Edits to a nanobody against holo-[acyl-carrier-protein] synthase

The target was bacterial holo-[acyl-carrier-protein] synthase: MPVVGVGTDVADVARFARLLERGGQRFLERWFRPTEVEWLNTKKARARHTAAQFAAKEAALKAVRVPDLGPVRWREIEITHGLHGSPGVVVHGSVRELADAAGVSDFHLALWHDDRVATATVVAVSEPARQLP

The starting nanobody, numbered sequentially along its chain, was: QVQLQESGGGLVQAGGSLRLSCAASGNLSGLLAMGWYRQAPGKERELVAGISRGGRTYYADSVKGRFTISRDNAKNTVYLQMNSLKPEDTAVYYCAVVGDSDDPDNLRELYWGQGTQVTVSS

Modelled complex:
């Protein structure tokens, strides 16, 4: 099981409270995909969950080694919640191309958050070991 | 809120070396990365090298193996060692810093230095 990269990020919940206060739904729609916005709008503690979703996007970028100074297409990094609420990462567009070029076949995501901070860790993995003839 | 002070540019013969430095000051909370862009006459500004808060580096293909970026976190200063310089490296070099932003329209903010001229004669 080859690990291609590991990324971690910590997001300040108060920052996302300010962003939501200033930008409202326009802020969410600008940086998150429609499915993510719908999910976030179901949450009573929206700032915590928004911070966690963003920390996960940042961790995913670090795991695939996208340069911090370069442009970021945040909507191309989708944080999903499965049937049982299990978080995952799906990449699209140019981020998908970068992940493919780095040999990434899958992501594993762990999240934690409280009233002050949200943290995310993403492990990017490659395909299983080569098959023998 | 972030001020950048660059130094180290100048005129050098092809094959020579220069070392650029950039010191950041002001409100550095939320700083994510520092680095260098360059802009030659008639061309778009391009990312040359960057270094993250955690030490991860990036280099444009055109400078790999010749340029080295490093950072002194205590001084909030980034350095670009430029070796084996070529005439095509001639450009204005801009220090750049990126940090988190509270602007809902721009989640990251990029700050620029004033630029320093690097001229490589043939």
């Amino acid at each position: 099981m080859p690990v291609v990269g590991v990324g971690t990020d910590v997001a300040d919940v108060a920052r996302f409270a300010r962003l939501l206060e200033r930008g409202g739904q326009r802020f969410l729609e600008r940086w998150f995909r429609p499915t993510e916005v719908e999910w976030l709008n179901t949450k009573k503690a929206r700032a915590r969950h928004t911070a966690a979703q963003f920390a996960a996007k940042e961790a995913a970028l670090k795991a695939v080694r996208v340069p911090d100074l370069g442009p970021v297409r945040w909507r191309e990094i989708e944080i999903t919640h499965g049937l049982h609420g299990s978080p995952g990462v799906v990449v699209h567009g140019s981020v998908r191309e970068l992940a493919d070029a780095a040999g990434v076949s899958d992501f594993h995501l762990a999240l934690w958050h409280d009233d002050r901070v949200a943290t995310a860790t993403v492990v990017a993995v490659s395909e299983p070991a080569r098959q023998l003839p | 809120q972030v001020q950048l002070q660059e130094s180290g540019g100048g005129l050098v013969q092809a094959g020579g070396s220069l070392r650029l430095s950039c010191a950041a000051s002001g409100n550095l909370s939320g700083l994510l990365a520092m680095g260098w862009y360059r802009q030659a006459p008639g061309k778009e500004r391009e990312l040359v090298a960057g270094i993250s808060r955690g030490g991860r580096t990036y280099y444009a293909d055109s400078v790999k193996g010749r340029f080295t970026i490093s950072r002194d976190n205590a001084k909030n200063t980034v350095y670009l060692q430029m070796n084996s310089l070529k005439p095509e490296d001639t450009a204005v070099y801009y220090c750049a810093v990126v940090g988190d932003s509270d602007d809902p329209d721009n989640l990251r903010e990029l700050y620029w230095g004033q630029g320093t001229q690097v001229t490589v004669s043939s």

All structures and binding outcomes described here were predicted by computation, and none was measured in an experiment.

The first round tried A96->Y in the binder's CDR3, where alanine only grazed target L69. Computed binding went down sharply. The tyrosine made no better contact, and binder framework residues Y37 and L47 both lost their hold on L69. The ring probably crowded the space that receives this leucine. The starting design remained the current lead.

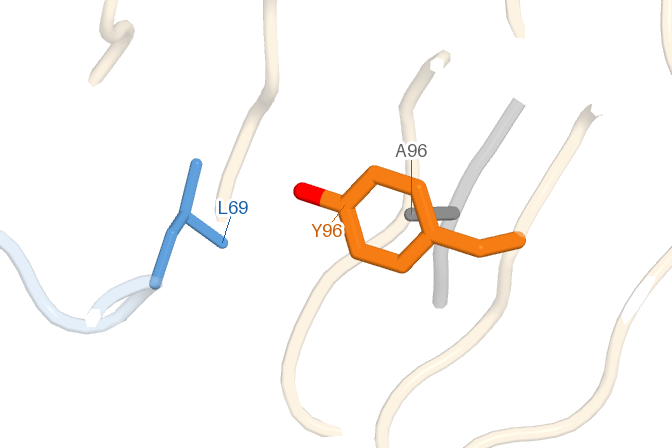
A96->Y is shown beside target L69, with the old side chain in gray, the new one in orange and target residues in blue. Here and below, any dashes link polar atoms that lie close in one sampled model; a bond that most other predictions lack is treated as absent in the text.

The second round combined S52->R + R108->Y. In CDR2, S52 lay at the fringe of target D68. In CDR3, R108 formed salt bridges with target E58 and D68, hydrogen-bonded to the D68 backbone and rested against W74. The pair came out far behind in the prediction. R52 still hardly reached D68, while Y108 kept the W74 contact and hydrogen-bonded to E58 but had no salt bridges. The lost charge was a plausible cause, though this round could not separate the edits.

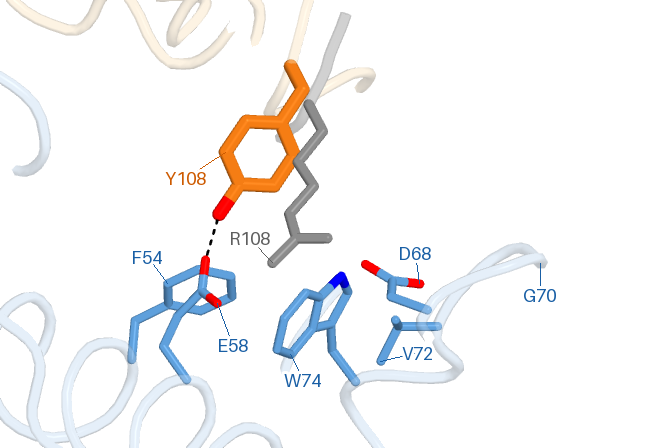
R108->Y is shown with target F54, E58, D68, G70, V72 and W74.

Next came P104->E in CDR3. The proline lay against target L19, R22, G23 and F27, and its backbone hydrogen-bonded to W31. Computed binding went down. The glutamate gained salt bridges with target R22 and R26 and kept most of the old contacts, but lost L19. Exposed charge pairs apparently could not make up for proline's nonpolar fit and its restraint of the loop.

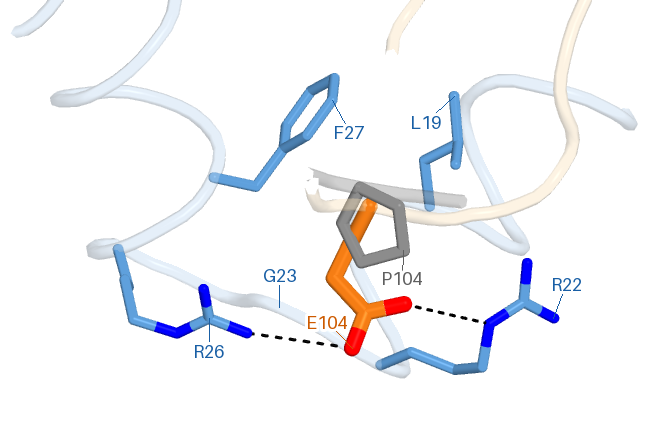
P104->E is shown with target L19, R22, G23, R26 and F27.

The fourth round paired A33->F + D102->L. A33, in CDR1, sat against target D68, while D102, in CDR3, formed salt bridges with target R15 and R18 and a backbone hydrogen bond to R22. The prediction put this variant far behind, with no reliable bound arrangement. Leucine cannot pair with arginines, and phenylalanine may have been too large for position 33, so either edit could have been responsible.

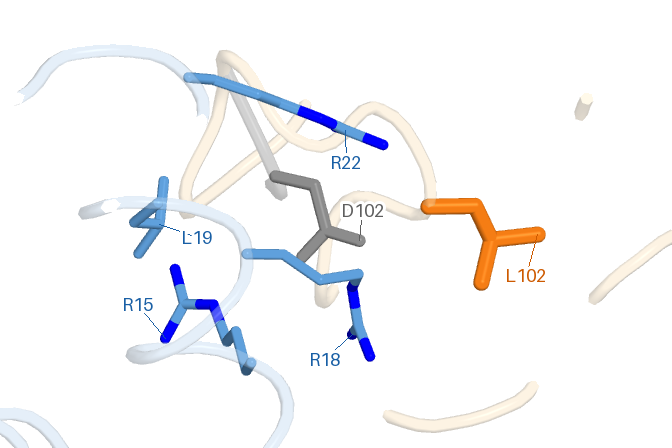
D102->L, laid onto the earlier design's pose, is shown with target R15, R18, L19 and R22.

Round five tested S101->P, at a CDR3 residue whose backbone hydrogen-bonded to target R15. Computed binding fell steeply, and the nanobody could not be placed with confidence. Proline lacks an amide hydrogen and restricts backbone angles, so it may have disturbed the loop shape that supported this bond.

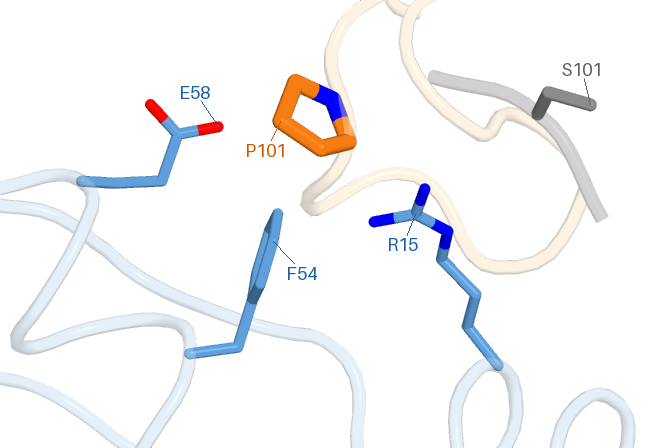
S101->P, laid onto the earlier design's pose, is shown with target R15, F54 and E58.

In round six the edit was L107->N. This CDR3 leucine nestled among target L19, F27, W31 and F54, with a backbone hydrogen bond to R15. The variant came out far behind in the prediction, and its position on the target was uncertain. Asparagine is close to leucine in size, but burying its polar amide among hydrophobic side chains would probably cost hydrogen bonds to water without replacing them.

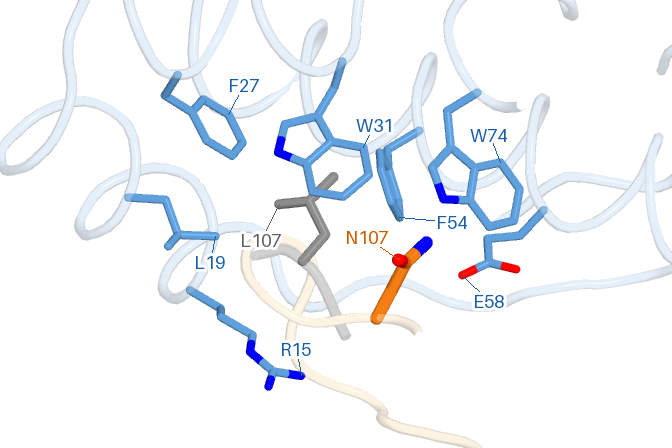
L107->N is shown with target R15, L19, F27, W31, F54, E58 and W74.

The seventh round introduced V98->N in CDR3, where valine pressed against target L69. A large drop in computed binding followed, again without a dependable model of the complex. The likely explanation was that a polar amide made a poor partner for the target's leucine.

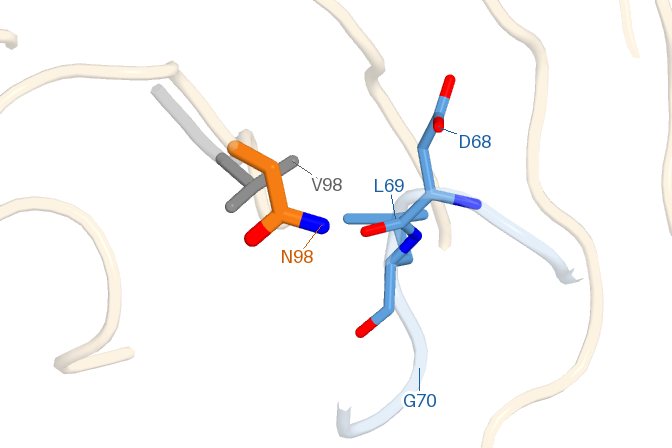
V98->N, laid onto the earlier design's pose, is shown with target D68, L69 and G70.

Round eight tried P104->G, removing the ring that lay against target L19, R22, G23 and F27. Computed binding went down a long way. Glycine only brushed L19 and R22, the backbone bond to W31 disappeared, and binder L107 lost contact with L19. Binder R56 also shifted, exchanging its bond to the target K62 backbone for a salt bridge with D68. Glycine offers neither bulk nor rigidity, which may explain why it fared worse than glutamate had.

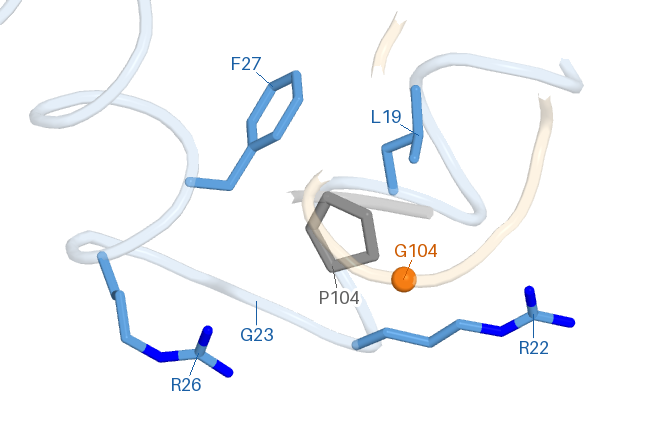
P104->G is shown with target L19, R22, G23, R26 and F27.

The ninth round made R108->Y alone, replacing the arginine that paired with target E58 and D68 and leaned on W74. It came out far behind in the prediction. Tyrosine contacted target F54 and W74 and hydrogen-bonded to E58, but lost every link to D68. This edit was therefore enough for a large loss without S52->R. The acidic surroundings seemed to need a positive charge more than extra aromatic contact.

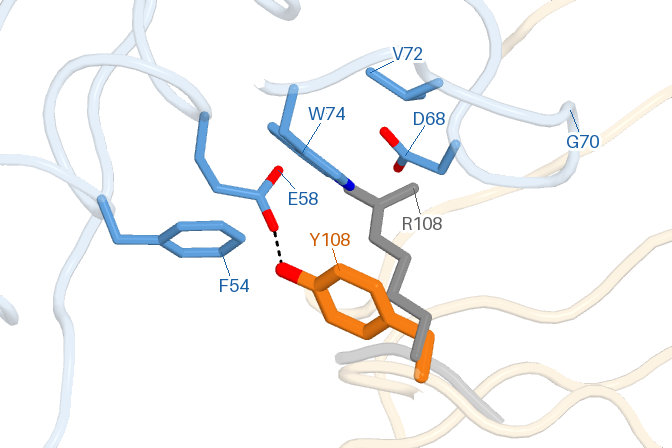
R108->Y is shown with target F54, E58, D68, G70, V72 and W74.

Round ten joined R56->F + D100->R. R56, in CDR2, hydrogen-bonded to the backbone of target K62 and lay against the similarly charged R65. D100, in CDR3, formed a salt bridge with target R15 but sat near the acidic E58. This pair came out ahead in the prediction and became the current lead.

F56 gave up the K62 bond but kept the R65 contact without the repulsion. R100 still lay against R15, now charge against like charge, while the unfavorable pairing with E58 was gone. Elsewhere, binder Y37 gained packing on target L69, and binder Y58 gained hydrogen bonds to the side chain and backbone of target D68. Relief of repulsion and a closer fit to this target loop may have outweighed the losses, but neither edit could be credited alone.

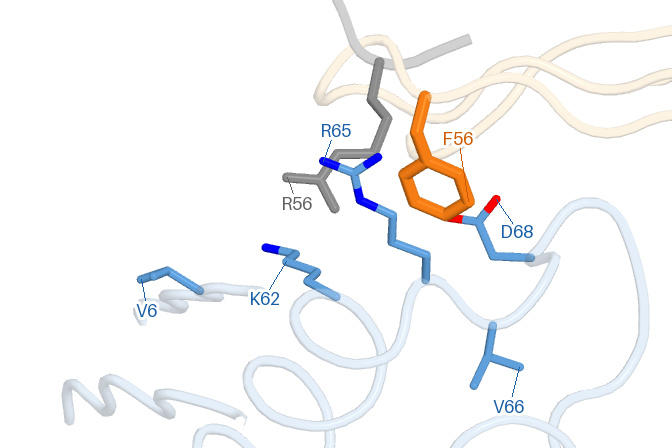
R56->F is shown with target V6, K62, R65, V66 and D68.

Round eleven applied P104->E to the current lead, whose proline still contacted target L19, R22, G23 and F27 and bonded through its backbone to W31. Computed binding went down heavily, and no trustworthy placement emerged. The loss was larger than in round three, for reasons the contacts did not reveal, but both results suggested a preference for proline's compact ring.

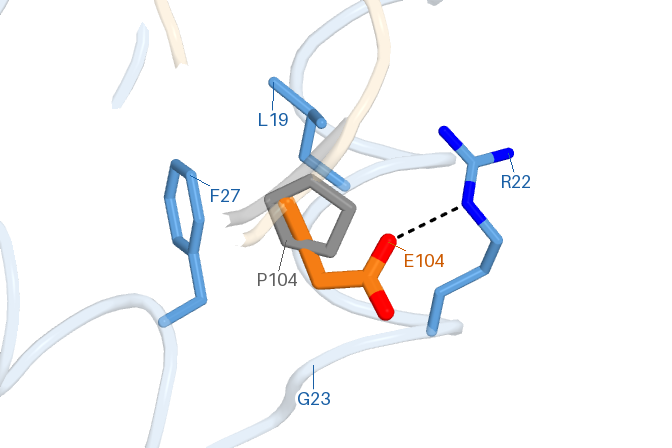
P104->E is shown with target L19, R22, G23 and F27.

The twelfth round tested S101->T, at the serine whose backbone bonded to target R15. Computed binding went up, and the variant became the current lead, carrying F56, R100 and T101. Threonine preserved the backbone bond, and the only added contact was a distant one, between binder Y58 and target D68. The contacts did not clearly explain the gain. A branched side chain may have steadied the loop while keeping the amide hydrogen that proline lacked.

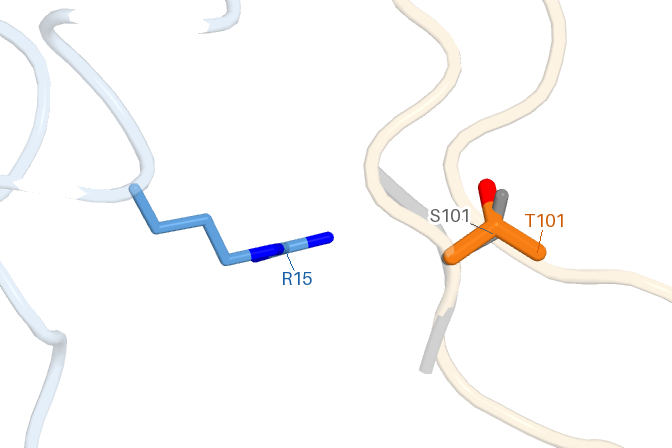
S101->T is shown beside target R15.

Round thirteen combined F56->V + D102->S. F56 rested on target R65, and D102 paired with R15 and R18 while bonding through its backbone to R22. The prediction placed the variant far behind the current lead. Valine made no lasting target contact, serine kept only the backbone bond, and binder Y58 lost its hold on target D68. New contacts, including a salt bridge from binder R100 to target D9, did not compensate. Shortening one side chain and neutralizing the other could each have contributed.

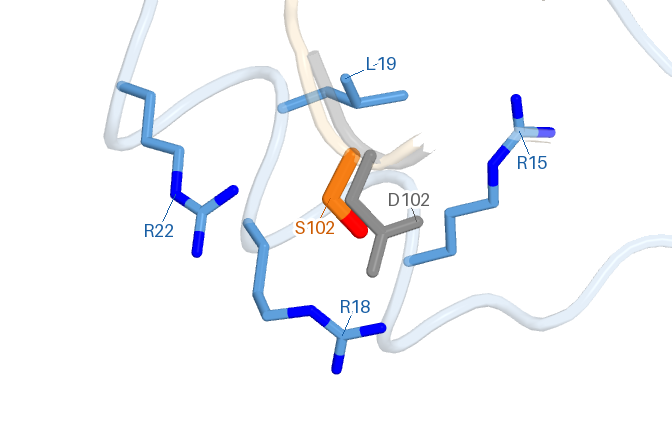
D102->S is shown with target R15, R18, L19 and R22.

In round fourteen the edits were F56->K + Y58->M, both in CDR2. F56 contacted target R65, while Y58 lay along target P67, D68 and L69, hydrogen-bonding to the last two. Computed binding dropped greatly. Lysine left R65 and only skimmed P67, methionine retained P67 alone, and binder A33 and A96 lost their packing on target D68 and L69, respectively. Methionine lacks tyrosine's ring and hydroxyl, and lysine may have been repelled by R65, but their separate effects were unknown.

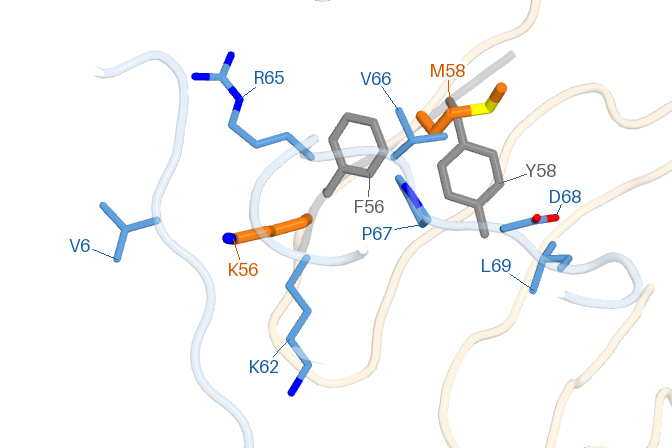
F56->K + Y58->M is shown with target V6, K62, R65, V66, P67, D68 and L69.

Round fifteen made S52->T, at the CDR2 serine that scarcely met target D68. It came out far behind in the prediction. Threonine touched D68 just as lightly, but binder A33 lost its packing on that residue and binder Y58 lost both hydrogen bonds to it. The extra methyl group may have displaced these neighbors, which would make S52 important despite its slight direct contact.

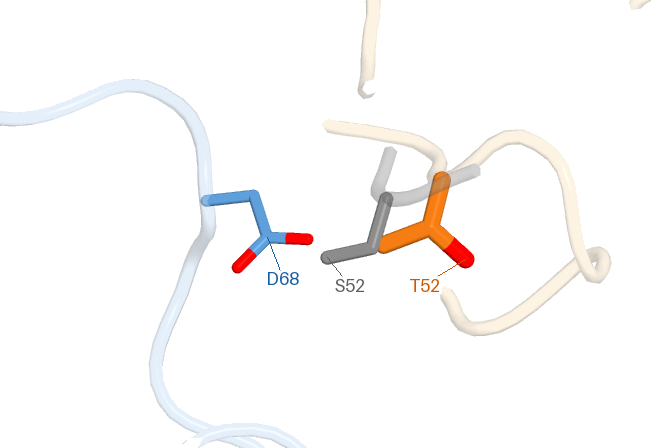
S52->T is shown beside target D68.

The sixteenth round paired G35->F + P104->F. G35, in CDR1, lay just within reach of target L69, and P104 fitted against target L19, R22, G23 and F27. Computed binding went down by a wide margin, and the bound arrangement was unresolved. Either large ring might have overfilled its site, so the loss could not be assigned to one edit.

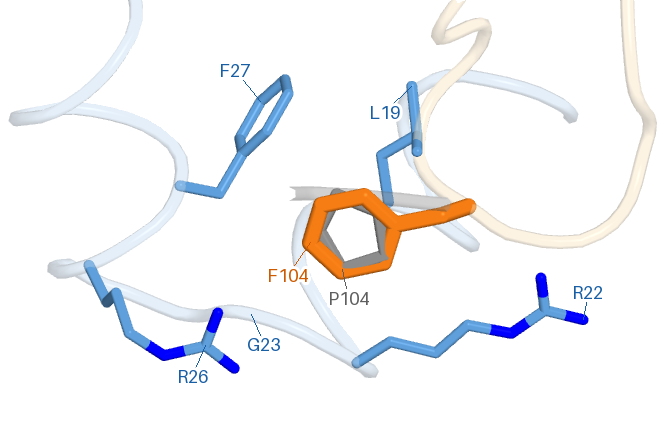
P104->F, laid onto the earlier design's pose, is shown with target L19, R22, G23, R26 and F27.

The best design overall came from round twelve and carried R56->F + D100->R + S101->T. It came out ahead of the start in the prediction, with a confidently modelled interface. Its sequence was: QVQLQESGGGLVQAGGSLRLSCAASGNLSGLLAMGWYRQAPGKERELVAGISRGGFTYYADSVKGRFTISRDNAKNTVYLQMNSLKPEDTAVYYCAVVGRTDDPDNLRELYWGQGTQVTVSS

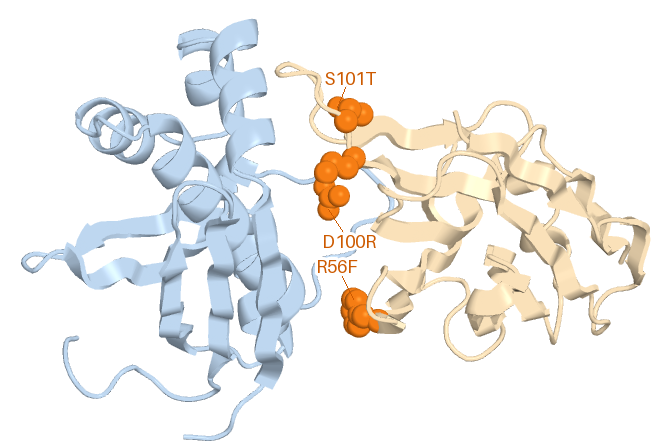
The whole final complex is shown with the target in pale blue, the binder in pale orange and the side chains that differ from the start as orange spheres.

Against the target's helices, the predictions favored a shaped CDR3 with nonpolar side chains at its center and charges around them. Binder P104 and L107 together covered target L19, F27, W31 and F54, and every variant replacing either fell behind. Positive R108 suited target E58 and W74. Acidic D102 met target R15 and R18, although it was only changed alongside other edits, and the untested D105 paired with target R26. At binder position 101, threonine was preferred to serine, and proline was disfavored.

Against the target loop from R65 to L69, the predictions favored aromatic F56 and Y58, with F56 supported as part of a pair with R100. Target L69 was held by binder A33, Y37, L47, Y58, A96 and V98, and the results argued for keeping A96 and nearby S52 small and V98 nonpolar. The changes to avoid were added bulk around target D68 and L69, polar groups at the hydrophobic contacts, and removal of the charges that paired with the target.